The binder covered a patch of an Actinomycetes lipoprotein with a Yx(FWY)xxD motif, where an alanine-rich helix, a short strand and neighbouring loops meet. Everything said here about structures and binding comes from computational prediction, not measurement.

Target sequence: MGSTKFSGSRRAIIALSFFAAALVAPSAARAESGVTGHAMTGLAAEQVTVQTRQGPMGTYLTDGQGRSLYLFEADTAGTSTCVDTCAAAWPPVITTGTPQAGSGVTADKLKTVARPDGSMQVVYDSHPLYLFVKDAKAGDTNGQGVNAFGALWWLVAPTGEAITTR

Starting nanobody (VHH) sequence: QVQLVESGGGMVQPGGSLRLSCAASGFTYKKDDESWVRRAPGKGPEWVSTIKDDGDSTDYADSVKGRFTISRDNAKNTLYLQMNSLKPEDTALYYCAKDVYNETGHDLYWGQGTQVTVSS

A model of the two together, with the target as the first chain:
Amino acid sequence: MGSTKFSGSRRAIIALSFFAAALVAPSAARAESGVTGHAMTGLAAEQVTVQTRQGPMGTYLTDGQGRSLYLFEADTAGTSTCVDTCAAAWPPVITTGTPQAGSGVTADKLKTVARPDGSMQVVYDSHPLYLFVKDAKAGDTNGQGVNAFGALWWLVAPTGEAITTR
Amino acid sequence: QVQLVESGGGMVQPGGSLRLSCAASGFTYKKDDESWVRRAPGKGPEWVSTIKDDGDSTDYADSVKGRFTISRDNAKNTLYLQMNSLKPEDTALYYCAKDVYNETGHDLYWGQGTQVTVSS
């Protein structure tokens, strides 16, 4: 089993032209944690990159680390319905910046949707995107065709369509 | 009708041990994989271990290898996780999951979780 590493995953932060140096106010006293260190923007940018991967089921979407991304059939019209225990099994793909399109991904299809907790989930072609907790390493597709939480879960093609083959 | 219920969580000091159980009921099909997943405060969920229905094919996350042992008793419909040499970073809500294979795919069932807290 290989080690999984998230370079930059927690540190994605939005930019600085907001520059108001006045921000040096003492209120920053506790913001040091994950951003620890640099005043590069004071904020880690956690932009998600969506990429593609070839597999037996065709070309499907992954994140920047090669982890498979899924849609949930109960999500309609870009609405994310997988919360609480569902989100523990199927973590939503969360971004703090504009999602980036890797090779083979159509940038115009990338959007975000707010979740009830205020986090922003990546959406592709009106499908909120999720990881699957049992995918231990890049290239795992253990979520394909799973029936859970009232509906089916599928890998997503770059066209935006669910891949419903096995 | 179908149900997974975790138990055996609690508070323990670093270096201690706990044994989690997950009782399965209402299932009529037995070809499945069973897993433990945990969610630490403020963090995303982390897969811990999987055991196949043969009871011998196991796999573990690197963070728990050598300390945790997954096992199942198919006669009792119960999944176990023996956790030894516990560390503060093992503090989490632990869920069991059952992935049941059928002719159209597989169904995933998920418990409500049992809390493990490792602190001095």
């Amino acid at each position: 089993m290989g080690s999984t590493k998230f370079s930059g995953s927690r540190r994605a932060i939005i930019a600085l032209s907001f520059f108001a140096a006045a921000l040096v106010a003492p209120s920053a006293a506790r913001a040091e944690s994950g951003v620890t260190g640099h005043a590069m923007t004071g904020l880690a940018a956690e932009q998600v990159t969506v990429q593609t991967r070839q597999g037996p089921m065709g070309t499907y979407l992954t994140d920047g680390q090669g982890r498979s991304l899924y849609l949930f059939e109960a999500d309609t019209a870009g609405t994310s319905t997988c919360v609480d225990t569902c989100a523990a099994a199927w973590p939503p793909v969360i971004t703090t910046g504009t999602p980036q399109a890797g090779s083979g991904v159509t940038a115009d299809k990338l959007k975000t949707v707010a979740r009830p907790d205020g986090s922003m989930q990546v959406v592709y072609d009106s499908h909120p995107l999720y990881l699957f907790v049992k995918d231990a390493k890049a290239g795992d597709t253990n979520g394909q065709g799973v029936n859970a939480f009232g509906a089916l879960w599928w890998l997503v093609a770059p066209t935006g369509e669910a891949i419903t083959t096995r | 009708q179908v149900q997974l219920v975790e138990s055996g969580g609690g508070m323990v000091q670093p270096g201690g041990s706990l044994r989690l159980s997950c009782a399965a009921s209402g299932f009529t099909y037995k070809k499945d994989d069973e897993s433990w997943v945990r969610r630490a405060p403020g963090k995303g969920p982390e897969w811990v271990s999987t055991i196949k229905d043969d009871g011998d094919s196991t796999d573990y996350a690197d963070s728990v290898k050598g300390r945790f042992t997954i096992s199942r008793d198919n006669a009792k419909n119960t999944l176990y996780l023996q956790m030894n040499s516990l560390k503060p970073e093992d503090t989490a809500l632990y869920y069991c999951a059952k992935d049941v294979y059928n002719e159209t795919g597989h169904d995933l069932y998920w418990g409500q979780g049992t809390q493990v807290t490792v602190s001095s």

Residues are numbered sequentially along each chain, not by an antibody scheme. In the starting model, binder framework residues Val37, Arg39, Pro45, Trp47, Tyr95 and Trp110 lay over the surface around target Ala88 and Val133, while the CDR3 loop ran beside the strand. Each variant was made from, and compared with, the best design so far, called the parent sequence.

## Variant 1: D99Q

Binder Asp99, in CDR3, formed a salt bridge with target Lys134. Replacing it with glutamine was predicted to impair binding severely. No reliable pose emerged, but the lost negative charge is a likely cause.

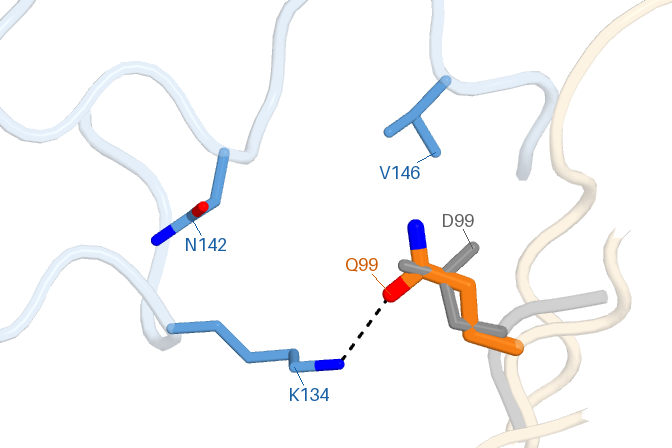
D99Q, with the old side chain in gray, the new one in orange, and target Lys134, Asn142 and Val146 in blue. Dashes in these pictures mark polar contacts in a single prediction; the text goes by what most predictions agree on, which may be fewer bonds.

## Variant 2: S35G

This substitution removed the side chain of CDR1 Ser35, which grazed target Lys134. The variant ranked far worse and could not be placed with confidence. So light a contact hardly explains this, although glycine may have loosened the local backbone.

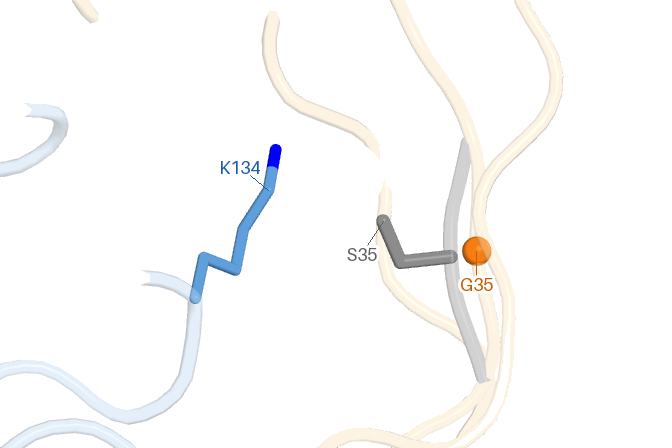
S35G, overlaid on the parent pose beside target Lys134.

## Variant 3: D59E/T104V

Binder Asp59, in CDR2, had no stable target contact, while CDR3 Thr104 made a backbone hydrogen bond to target Arg166. Changing both was expected to hurt. The new pose was uncertain; losing the threonine hydroxyl may have mattered, but neither substitution was tested alone.

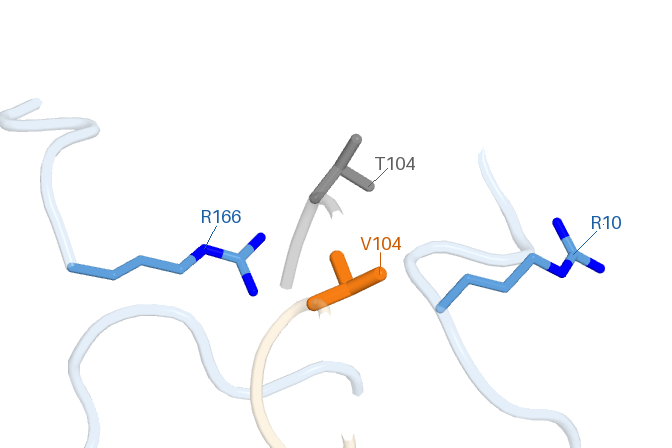
T104V near target Arg10 and Arg166.

## Variant 4: D99R/L108V

In CDR3, Asp99 paired with target Lys134, and Leu108 rested against target Phe132 and Ala148 while bonding backbone to backbone with Asn147. The double substitution ranked far worse, with no dependable pose. Arginine probably repelled the lysine, and the shorter, β-branched valine may have fitted poorly.

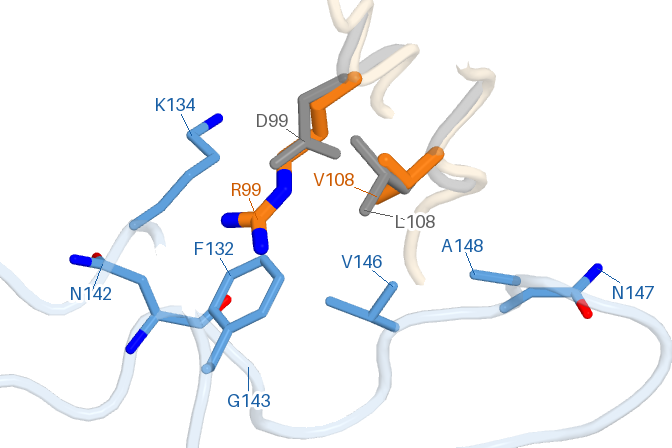
D99R/L108V on the parent pose, with target Phe132, Lys134 and Asn147.

## Variant 5: T50W/G105E

CDR2 Thr50 lightly touched target Lys134, and CDR3 Gly105 skimmed target Gly145 and Arg166. Enlarging both was predicted to impair binding greatly. The contacts could not be established, but either new side chain could have crowded the interface.

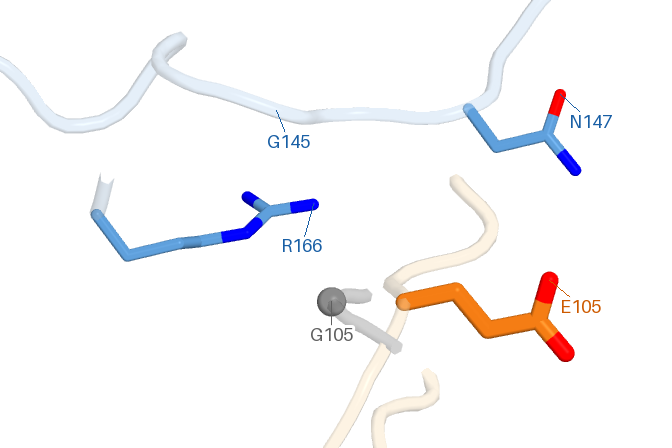
G105E on the parent pose, beside target Gly145, Asn147 and Arg166.

## Variant 6: G105D/H106Y

Binder Gly105 changed along with His106, which lay against target Val146 and hydrogen-bonded to the backbones of Gln144 and Asn147. The result ranked far worse. No trustworthy pose was obtained, possibly because this stretch of CDR3 had little room for added bulk beside the strand.

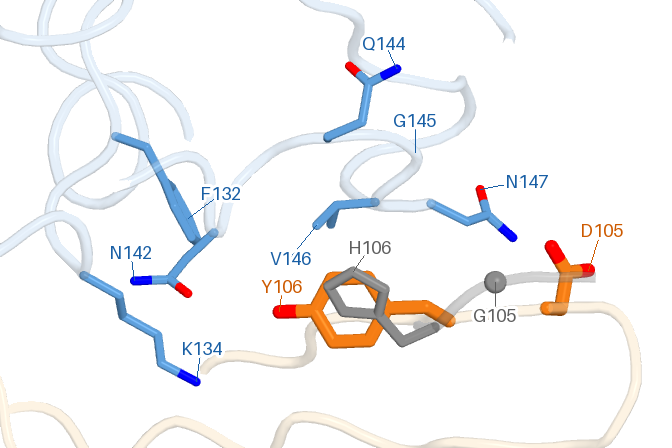
G105D/H106Y on the parent pose, with target Gln144, Val146 and Asn147.

## Variant 7: D59L/T104Y

Leucine replaced binder Asp59, which lacked a steady partner, and tyrosine replaced Thr104, whose backbone bonded to target Arg166. This pair ranked worse and left the pose unresolved. Tyrosine can make the same backbone bond, so the contacts offer no clear explanation.

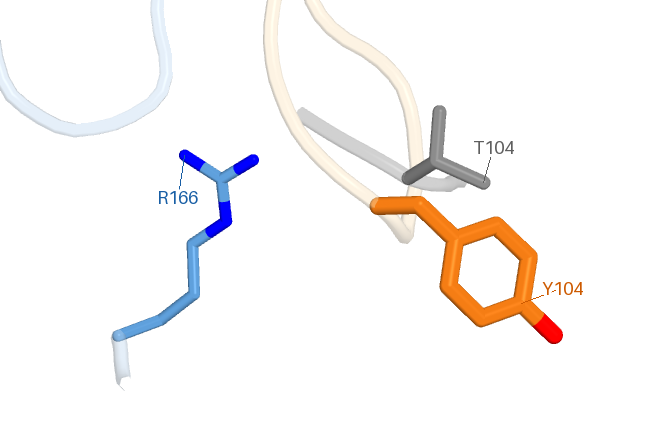
T104Y, superimposed on the parent pose near target Arg166.

## Variant 8: H106F/D107E

Binder His106 lay along the target strand, and neighbouring Asp107 hydrogen-bonded to target Asn147. Substituting both was expected to hurt considerably. Although no firm pose resulted, phenylalanine lacks histidine's polar nitrogens, and the longer glutamate may have overshot its partner.

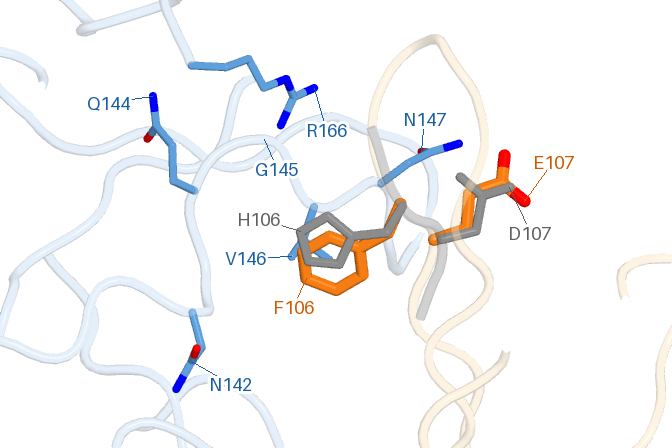
H106F/D107E on the parent pose, with target Gln144, Val146 and Asn147.

## Variant 9: S35T/L108M

Binder Ser35 brushed target Lys134, while Leu108 contacted target Phe132, Asn147 and Ala148. Together, the substitutions were predicted to improve binding, and this variant became the parent sequence.

Thr35 still only brushed the lysine, and Met108 kept the Phe132 contact and the backbone bond to Asn147. As the pose shifted, binder Arg39 gained a hydrogen bond to the backbone of target Asp84, and binder Thr104 lost its bond to Arg166. Flexible methionine may have let the interface settle, though this pair alone could not show which substitution mattered.

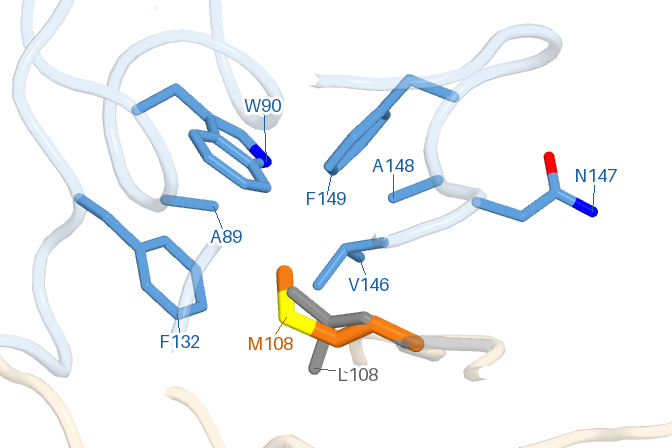
L108M among target Phe132, Val146, Asn147 and Ala148.

## Variant 10: T35S

Binder Thr35, in marginal contact with target Lys134, reverted to serine. The ranking was essentially unchanged, and the parent sequence kept threonine. Serine hydrogen-bonded to the lysine in a shifted pose. Either small hydroxyl residue apparently sufficed, pointing to L108M as the source of the preceding gain.

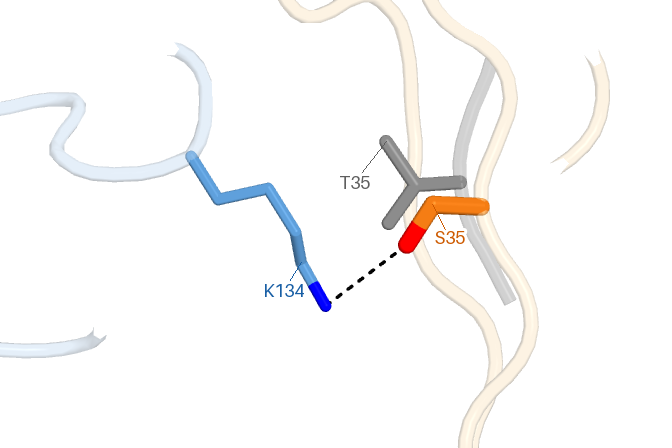
T35S beside target Lys134.

## Variant 11: M108Y

Binder Met108 leaned on target Phe132 and paired with the Asn147 backbone. Tyrosine here was predicted to impair binding sharply. The pose was unreliable, perhaps because a rigid ring could not fit while preserving the backbone pairing.

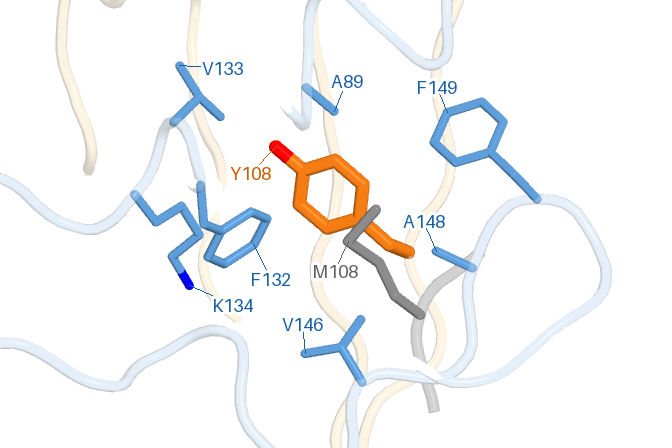
M108Y among target Ala89, Phe132, Lys134 and Phe149.

## Variant 12: D59S

Serine replaced binder Asp59, which made no lasting target contact. The variant ranked about level with the parent sequence and was not retained. The pose moved, but serine also found no steady partner. This tolerance suggests, without proving, that the Thr104 substitutions caused the setbacks in variants 3 and 7.

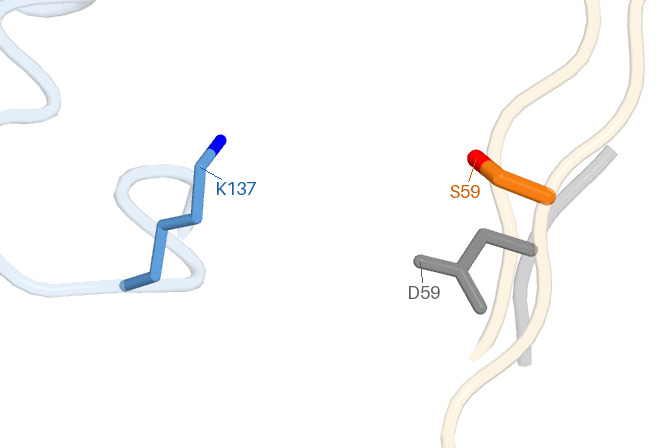
D59S with target Lys137.

## Variant 13: T50R/H106Y

Binder Thr50 just reached target Lys134, while His106 contacted target Val146 and the Asn147 backbone. Their joint replacement ranked far worse, without a credible pose. A positive charge near the lysine, a larger ring against the strand, or both could have been responsible.

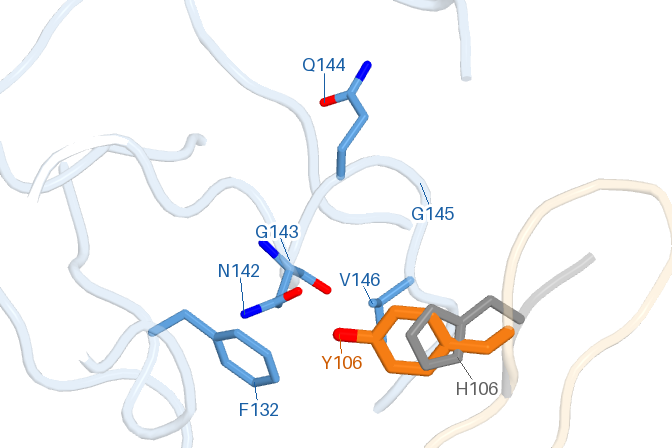
H106Y on the parent pose, near target Gln144, Gly145 and Val146.

## Variant 14: H106Q/M108V

Binder His106 and Met108 both bonded to the backbone of target Asn147, and rested on Val146 and Phe132, respectively. These substitutions were expected to hurt badly. New contacts could not be assigned, but the smaller side chains may have lost packing that supported the strand pairing.

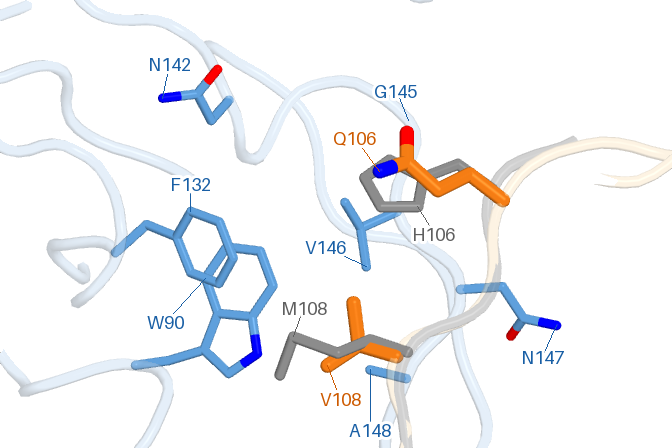
H106Q/M108V on the parent pose, with target Phe132, Val146 and Asn147.

## Variant 15: K31P

Proline replaced CDR1 Lys31, which had no persistent target contact. The variant ranked better and became the parent sequence. Pro31 likewise made no steady contact, while the pose shifted and binder Trp110 lost its packing against target Thr85. The contacts do not explain the gain; a stiffer loop or reduced positive charge might.

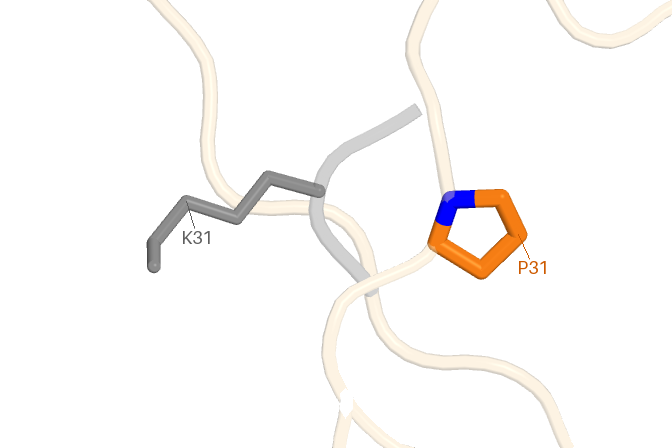
K31P, with the old binder laid onto the new pose and no target residue near enough to draw.

## Variant 16: M108Y

Tyrosine was tried in the new parent sequence, where binder Met108 touched target Phe132, Lys134 and Val146 and bonded to the Asn147 backbone. It again ranked far worse. The binder could not be reliably positioned, consistent with a site too tight for the ring.

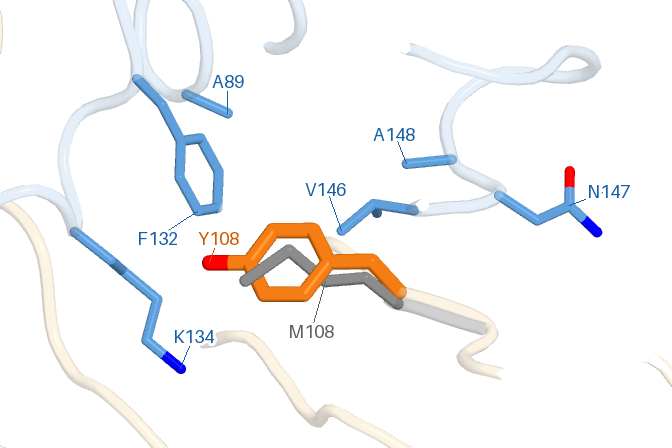
M108Y on the parent pose, amid target Phe132, Lys134 and Val146.

## Variant 17: D99R/D107F

This variant replaced binder Asp99, salt-bridged to target Lys134, and binder Asp107, hydrogen-bonded to target Asn147. The pair was predicted to impair binding heavily and gave no convincing pose. Charge reversal and the loss of a polar side chain plausibly disrupted both interactions.

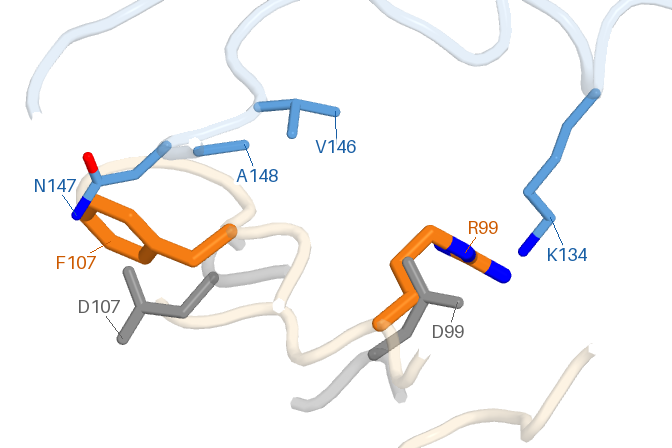
D99R/D107F on the parent pose, with target Lys134 and Asn147.

## Variant 18: D33E/M108E

CDR1 Asp33 scarcely reached target Lys134, while binder Met108 lay against that lysine, Phe132 and Val146. Glutamate at both positions was expected to help, and both substitutions were kept.

In a shifted pose, Glu33 and Glu108 each formed a salt bridge with Lys134. Glu108 gave up the packing against Phe132 but retained Val146 and the backbone bond to Asn147. Longer reach at position 33 and new charge at 108 probably complemented the lysine, although their contributions were not separated.

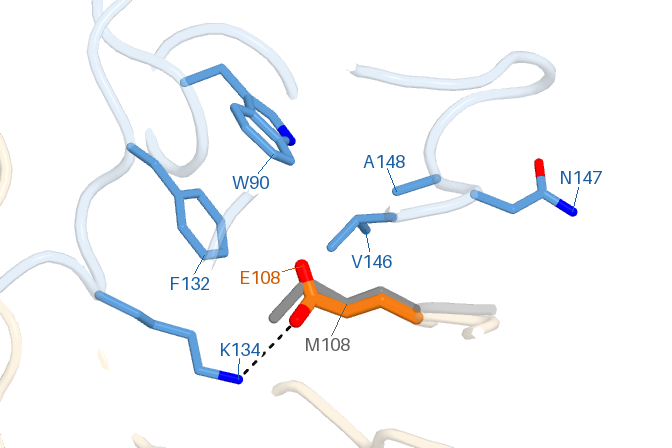
M108E with target Phe132, Lys134, Val146 and Asn147, the old binder laid onto the new pose.

## The resulting design

The best design carried K31P/D33E/S35T/L108E and ranked far better than the start, with a confidently predicted interface.

Final sequence: QVQLVESGGGMVQPGGSLRLSCAASGFTYKPDEETWVRRAPGKGPEWVSTIKDDGDSTDYADSVKGRFTISRDNAKNTLYLQMNSLKPEDTALYYCAKDVYNETGHDEYWGQGTQVTVSS

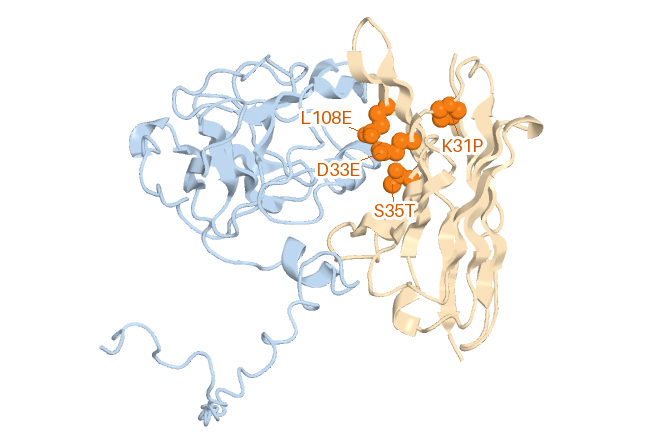
The final complex, with the target in pale blue, the binder in pale orange and side chains differing from the start as orange spheres.

The predictions favored acidic side chains around target Lys134, supplied by binder Glu33, Asp99 and Glu108, with serine or threonine nearby at 35. They also favored CDR3 paired with the target strand, where binder His106 and Glu108 bonded to the Asn147 backbone and covered Val146, and binder Asp107 hydrogen-bonded to Asn147. Framework Val37, Arg39, Pro45, Tyr95 and Trp110, which were never varied, covered the nonpolar patch around target Ala88, Val133 and Phe149. Away from the interface, proline was preferred to lysine at binder position 31.

The clearest binder changes to avoid were loss of the acid at 99, glycine at 35 and tyrosine at 108. Bulky residues at 50, valine at 108 and substitutions across 104–107 were also disfavored, though only tested in pairs.